# A nanobody against a WbuC family cupin

The target is a cupin fold metalloprotein of the WbuC family, from the Parcubacteria group.

Target sequence: MPFTVIDDKLMNDVTAAAQNSSRRRSLYNFHTGNEDKVHRMLNVIEPDSYIQPHKHEDPDKVEVFIPLRGKLLMVIFADDGRIAEHIVIKAGETSPWGVEVPPKTWHMTLALEPDTAVYEVVEGPWDPTTHKKYPTWAPPEDDKEAAKAFIAKIRQELMLY

Starting nanobody, numbered sequentially rather than by an antibody scheme: QVQLVETGGGLVQAGGSLRLSCAASGSIFRLLSMGWFRQAPGKEREFVATISRNGKNTYYADSVKGRFTISRDNGKNMVYLQMHSLKPEDTAIYYCAANFELGAVRPEDYHYWGQGTQVTVSS

All structures and outcomes here are computed, with each verdict resting on the score of a predicted interface rather than on an experiment.

## CDR3 and neighboring CDR1

Trial 1 changes Y to L at position 112, in CDR3. The starting design has no reliable placement on the target, so the tyrosine has no contacts to describe. The variant is inferior by the score. It too lacks a settled pose, leaving nothing structural to explain the difference.

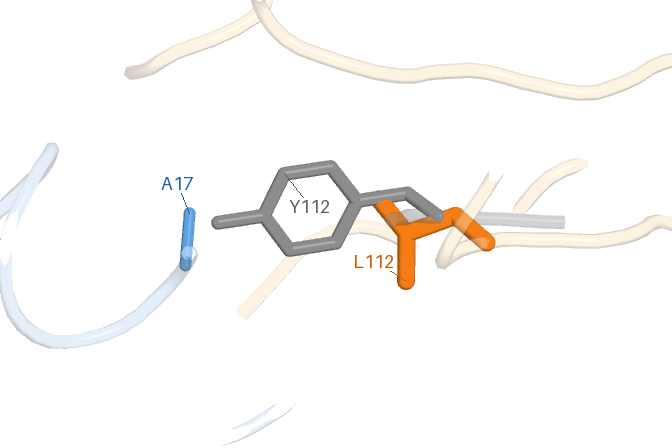
Y to L at position 112 near target A17, with the old side chain gray, the new one orange and target residues blue. The close-ups each come from a single predicted structure, whose polar contacts are dashed; a bond that most other predictions lack is treated as absent in the text.

Trial 2 changes L to V at position 102, another CDR3 residue with no assignable contacts. Predicted binding is greatly improved, and this design becomes the incumbent. The nanobody now has a defined pose, with V102 making a backbone hydrogen bond to target N29 and lying against N29, H31, T32 and G33. The shorter side chain probably lets the two backbones fit closely.

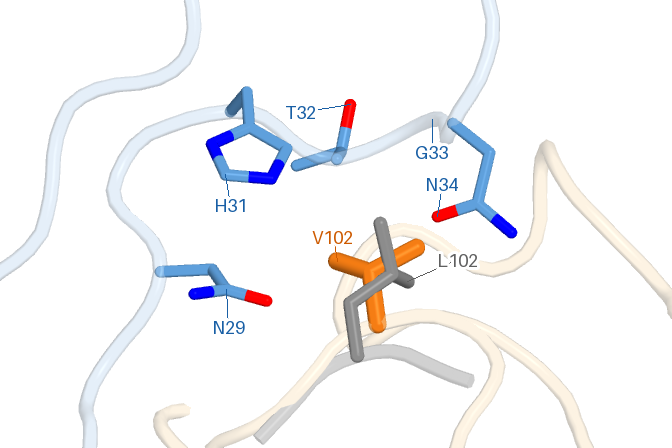
L to V at position 102, with target N29 and H31 through N34.

Trial 3 combines L to R at position 31, in CDR1, with F to Y at position 100, in CDR3. L31 rests on target Y28, while F100 contacts target V14, A17 and Y28 and bonds backbone to backbone with N29. The pair is predicted to impair binding. Y100 keeps those contacts, but R31 leaves Y28 for target L10 and a salt bridge with D13, close to the like charge of K9. Binder R53 also loses target T32, and binder R106 its salt bridge with target E141, which may outweigh the new ion pair.

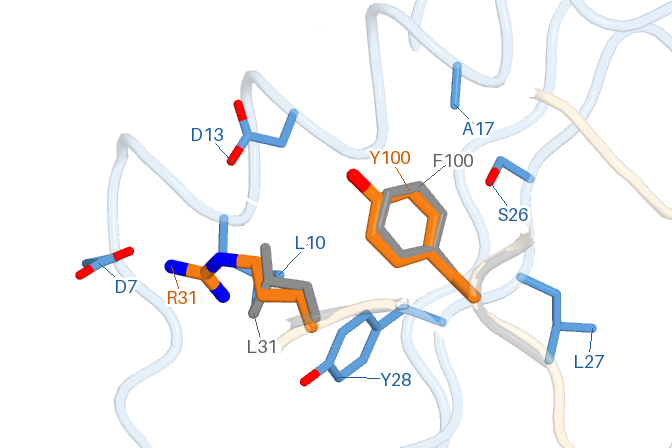
L to R at position 31 and F to Y at position 100, with target residues including L10, D13, A17 and Y28.

Trial 4 makes F to Y at position 100 alone, altering the ring that sits on target V14, A17 and Y28. By the score it is far inferior. The backbone bond survives, but contact with V14 goes, as do the links from binder R106 to target E141 and binder E108 to target R23. A hydroxyl seems awkward in this largely nonpolar site, and the comparison suggests that R31 softened the cost in trial 3.

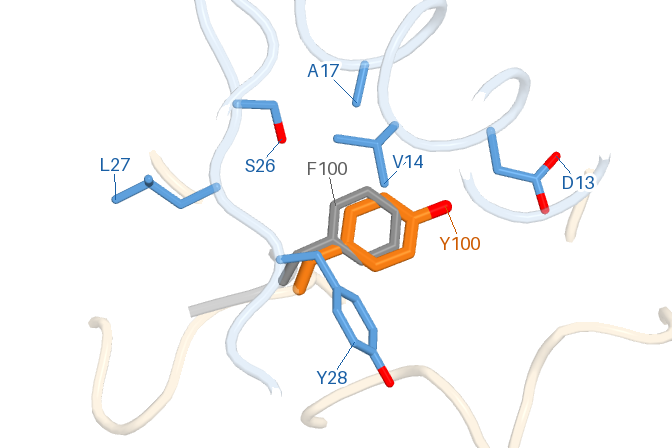
F to Y at position 100, with target D13, V14, A17 and S26 through Y28.

## CDR2 and the target loop around T32

Trial 5 changes R to W at position 53, in CDR2. The arginine hydrogen bonds to target Y28 and the backbone of N29 and F30, and leans on T32. Predicted binding is sharply reduced, and the model no longer settles on a pose. A rigid indole probably cannot reach backbone carbonyls as a flexible, charged donor can.

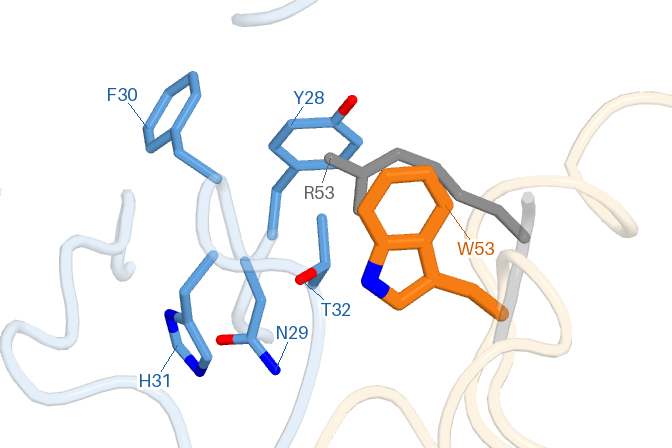
R to W at position 53, with target Y28 through T32.

Trial 6 replaces that same hydrogen-bonding arginine, R to K at position 53, and adds E to I at position 108, where the CDR3 glutamate lies against target R23. The variant is superior by the score, and both edits enter the incumbent. K53 retains T32 and the bond to the N29 backbone, and I108 still touches R23. Lysine plausibly preserves the donor role, but the contacts do not explain the gain, and neither edit can be credited alone.

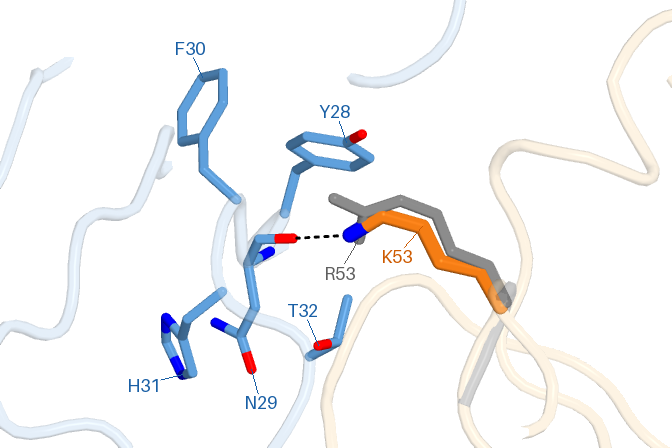
R to K at position 53, with target Y28 through T32.

Trial 7 changes N to S at position 54, a CDR2 residue that both touches and hydrogen bonds to target T32. The edit is predicted to impair binding. Serine makes no lasting contact, and binder S52 and K53 lose their packing on T32 too. The longer amide appears to hold this part of CDR2 against the target.

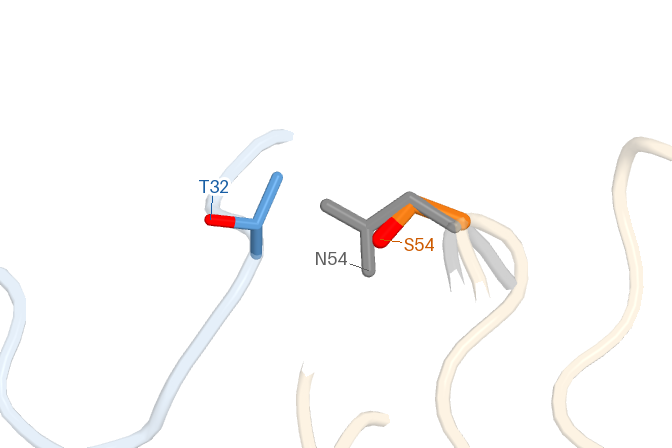
N to S at position 54, with target T32.

Trial 8 changes G to R at position 103, where CDR3 only grazes target N34. Predicted binding is reduced. The arginine does rest on N34, and binder S27 and K53 gain hydrogen bonds to target K9 and Y28. However, binder S52, N57 and Y59 lose contacts with target T32, G33 and N34, respectively, so the added bulk may be displacing CDR2.

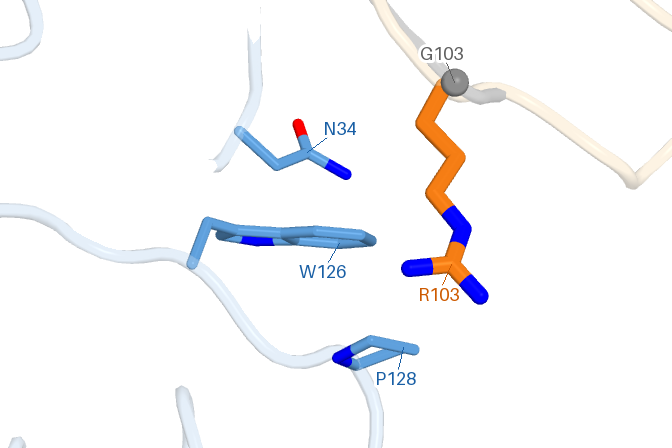
G to R at position 103, with target N34, W126 and P128.

## Around target Y28 and R23

Trial 9 pairs L to V at position 31 with R to L at position 106. L31 contacts target Y28, and R106, in CDR3, forms a salt bridge with target E141 despite the nearby positive charges of R23 and R25. The result is inferior by the score. V31 still reaches Y28, whereas L106 has no consistent partner. The lost salt bridge is a likely cause, though the edits are not separated.

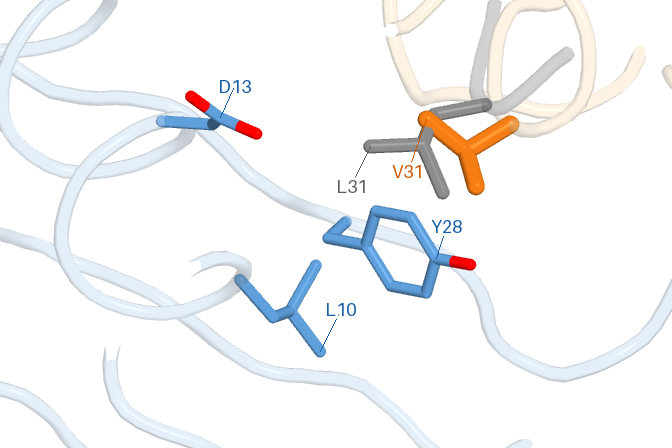
L to V at position 31, with target L10, D13 and Y28.

Trial 10 changes F to N at position 100, replacing the ring that lies on target V14, A17 and Y28. Predicted binding falls steeply, and no reliable pose remains. A small polar amide presumably cannot cover the nonpolar surface between the target's helix and strand.

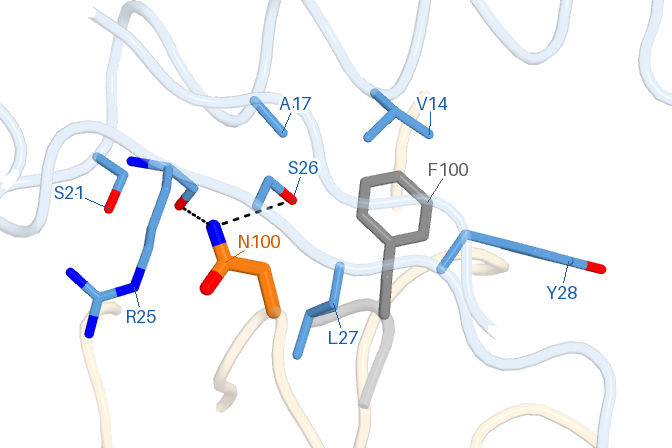
F to N at position 100, with target residues including V14, A17 and Y28.

Trial 11 repeats L to R at position 31 and F to Y at position 100, now in the incumbent carrying K53 and I108. Both old side chains touch target Y28, and F100 also reaches V14 and A17. Predicted binding is essentially unchanged, and the incumbent stays. Y100 keeps the phenylalanine's contacts. R31, still near target K9 and L10, now forms salt bridges with both D7 and D13, while binder I28 loses D13. The extra ion pair may help the edits break even in this background.

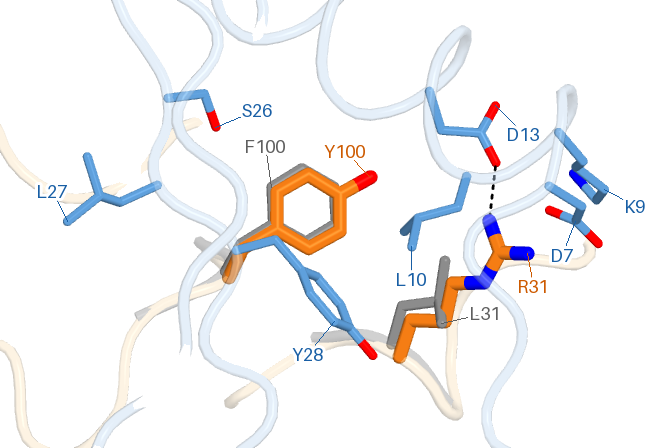
L to R at position 31 and F to Y at position 100, with target residues including D7, K9, D13 and Y28.

Trial 12 makes two CDR3 edits, E to Q at position 101 and I to D at position 108. E101 forms a salt bridge with target R23 and contacts L27, while I108 touches R23. The variant is about level by the score and is not kept. Q101 retains L27 without the salt bridge, and D108 rests on R23. Either that bridge matters little, or the new negative charge nearby compensates.

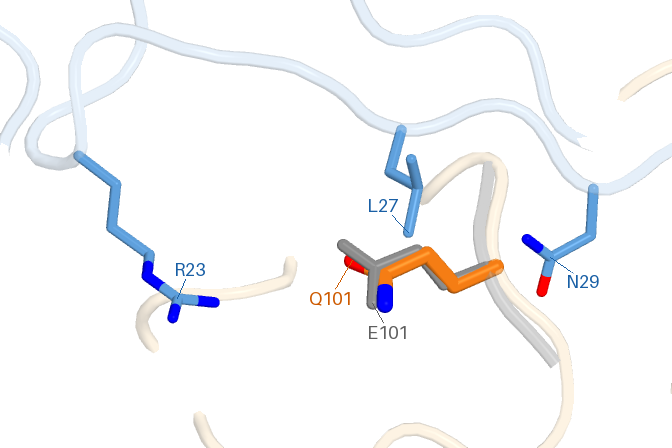
E to Q at position 101, with target R23, L27 and N29.

Trial 13 combines L to F at position 31 with F to I at position 100, the two residues that share target Y28. The pair is predicted to impair binding severely, and the pose becomes uncertain. Hydrophobicity alone seems insufficient: isoleucine may fit poorly where a flat ring sat, or F31 may crowd the site.

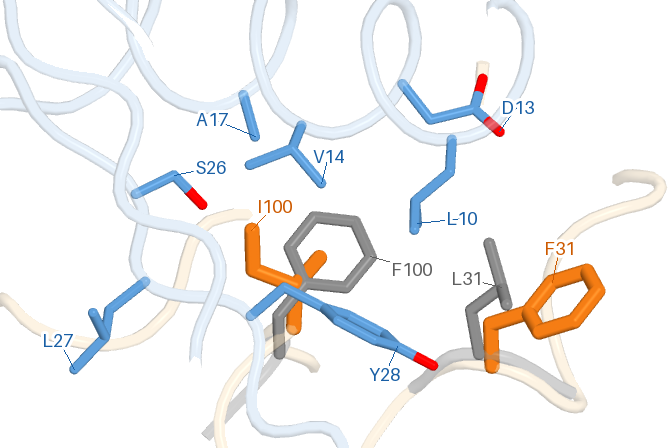
L to F at position 31 and F to I at position 100, laid onto the earlier design's pose, with target residues including V14, A17 and Y28.

## The target's D13 helix and T32 loop

Trial 14 changes I to M at position 28, in CDR1, and V to I at position 102. I28 touches target D13, and V102 lies along target N29 and H31 through G33. The design is far inferior by the score. M28 keeps D13, but I102 loses G33. Although binder Y59 gains a hydrogen bond to target N34, binder S52, K53 and N54 all lose interactions with target T32. The extra carbon at 102 may push that loop away from CDR2, though M28 could contribute.

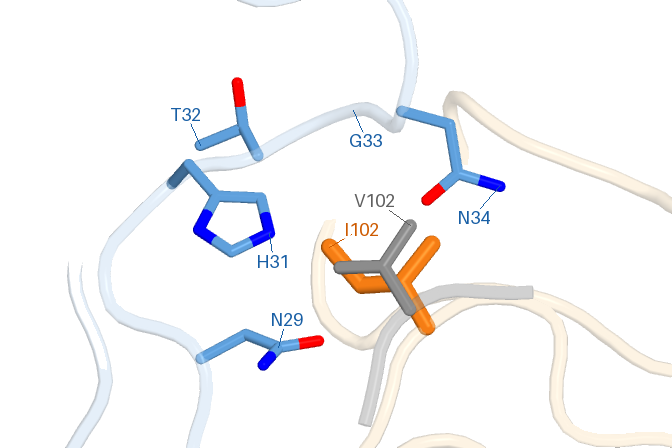
V to I at position 102, with target N29 and H31 through N34.

Trial 15 makes L to D at position 31, which contacts target Y28, and N to L at position 57, a CDR2 residue resting on target G33. Predicted binding is much reduced. D31 stays on Y28 but sits near the like charge of target D13, and L57 only brushes target T32 through N34. Binder K53 trades its hold on target N29 and T32 for a bond to Y28. Charge repulsion and a loosened CDR2 are both plausible causes.

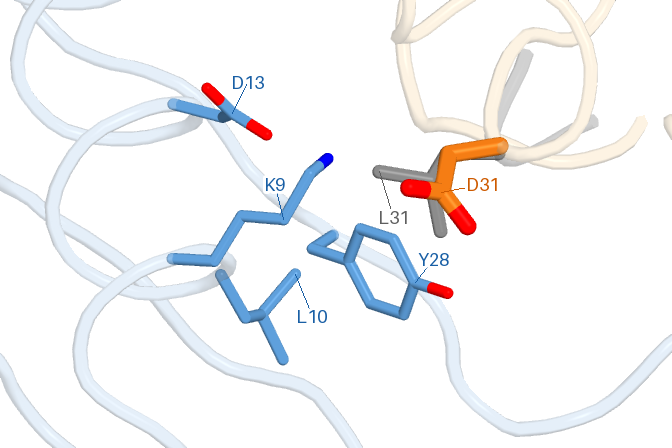
L to D at position 31, with target K9, L10, D13 and Y28.

Trial 16 changes S to R at position 27, in CDR1, and D to T at position 109, in CDR3. S27 scarcely reaches target K9, while D109 forms a salt bridge with target R23. Together they are predicted to improve binding, and both join the incumbent. R27 forms a salt bridge with target D13, and T109 stays against R23 without the ion pair. The likely benefit is engaging D13 while binder L31 remains on target Y28, although neither edit is tested alone.

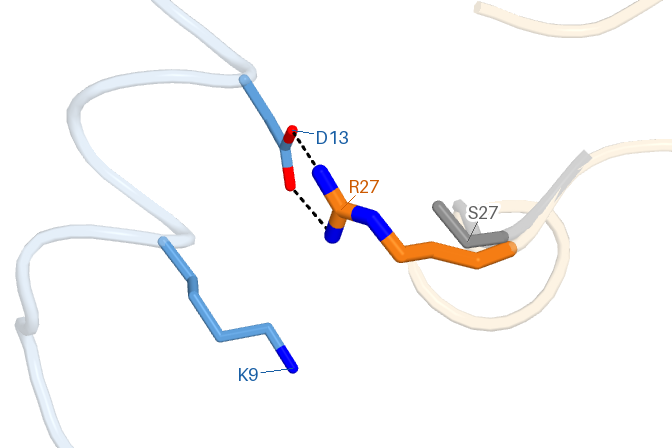
S to R at position 27, with target K9 and D13.

Trial 17 combines F to L at position 100 with V to A at position 102. These residues flank target N29, each making a backbone hydrogen bond to it, with F100 on target Y28 and V102 along H31 through G33. Predicted binding drops heavily, and the nanobody has no dependable placement. Shrinking both side chains probably removes the packing that supports those bonds.

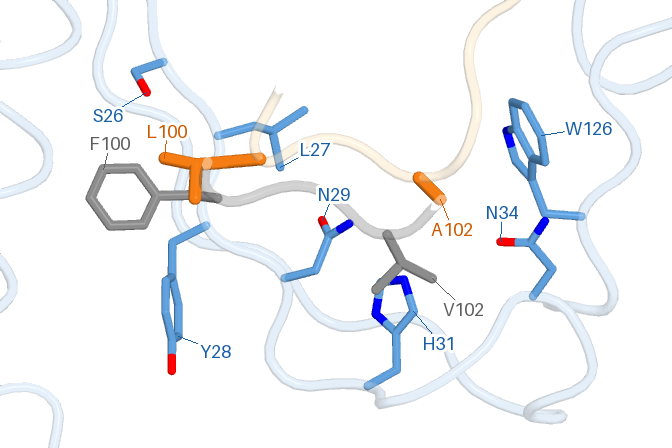
F to L at position 100 and V to A at position 102, with target residues including Y28, N29 and H31.

Trial 18 changes S to A at position 52, in CDR2, and V to L at position 102, restoring the starting residue. Both S52 and V102 contact target T32. The variant is far inferior by the score. L102 keeps the valine's contacts and adds target N34, but A52 hardly meets T32, and binder N57 and Y59 lose their bonds to the backbone of target T32 and N34. As in trial 14, a larger residue at 102 accompanies a weakened CDR2 contact, though the missing serine hydroxyl may share the blame.

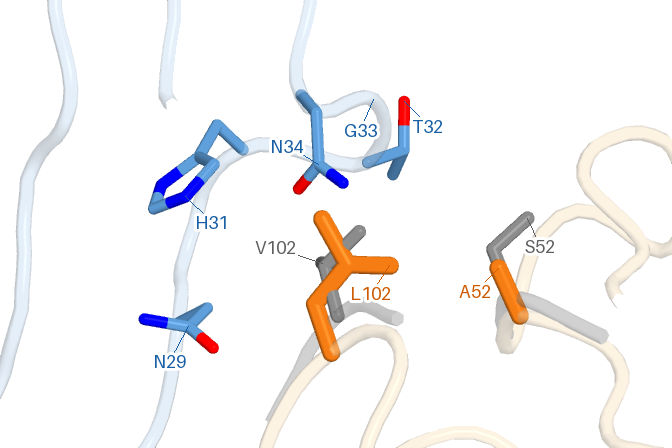
S to A at position 52 and V to L at position 102, with target N29 and H31 through N34.

## The whole interface

The best design is the one from trial 16, carrying R27, K53, V102, I108 and T109. It is far superior to the start by the score, and its interface is confidently predicted.

Final sequence: QVQLVETGGGLVQAGGSLRLSCAASGRIFRLLSMGWFRQAPGKEREFVATISKNGKNTYYADSVKGRFTISRDNGKNMVYLQMHSLKPEDTAIYYCAANFEVGAVRPITYHYWGQGTQVTVSS

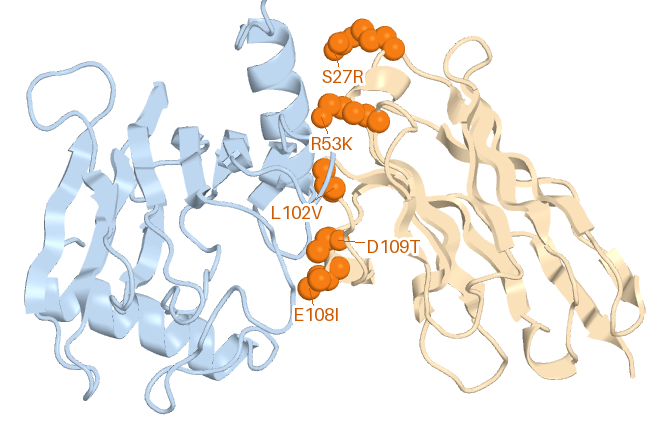
The final complex, with the target pale blue, the binder pale orange and side chains that differ from the start as orange spheres.

The predictions favor a CDR3 that lies along the target's strand at N29, with phenylalanine at binder position 100 covering target V14, A17 and Y28, and a compact valine at 102. Tyrosine at 100 breaks even only alongside R31 in a later background, and every other replacement tried at 100 or 102 comes in a much poorer design.

On the target loop around T32, they favor polar CDR2 residues: a flexible, positive donor at binder position 53 and asparagine at 54, with S52, N57 and Y59 left in place. Bulk at binder positions 53 and 103 is best avoided, since it can cost the pose or existing contacts.

At the edges, the preferred design has binder L31 on target Y28, R27 paired with target D13 and R106 paired with target E141. A negative charge near D13 looks unfavorable, while the binder positions facing target R23, namely 101, 108 and 109, appear more tolerant.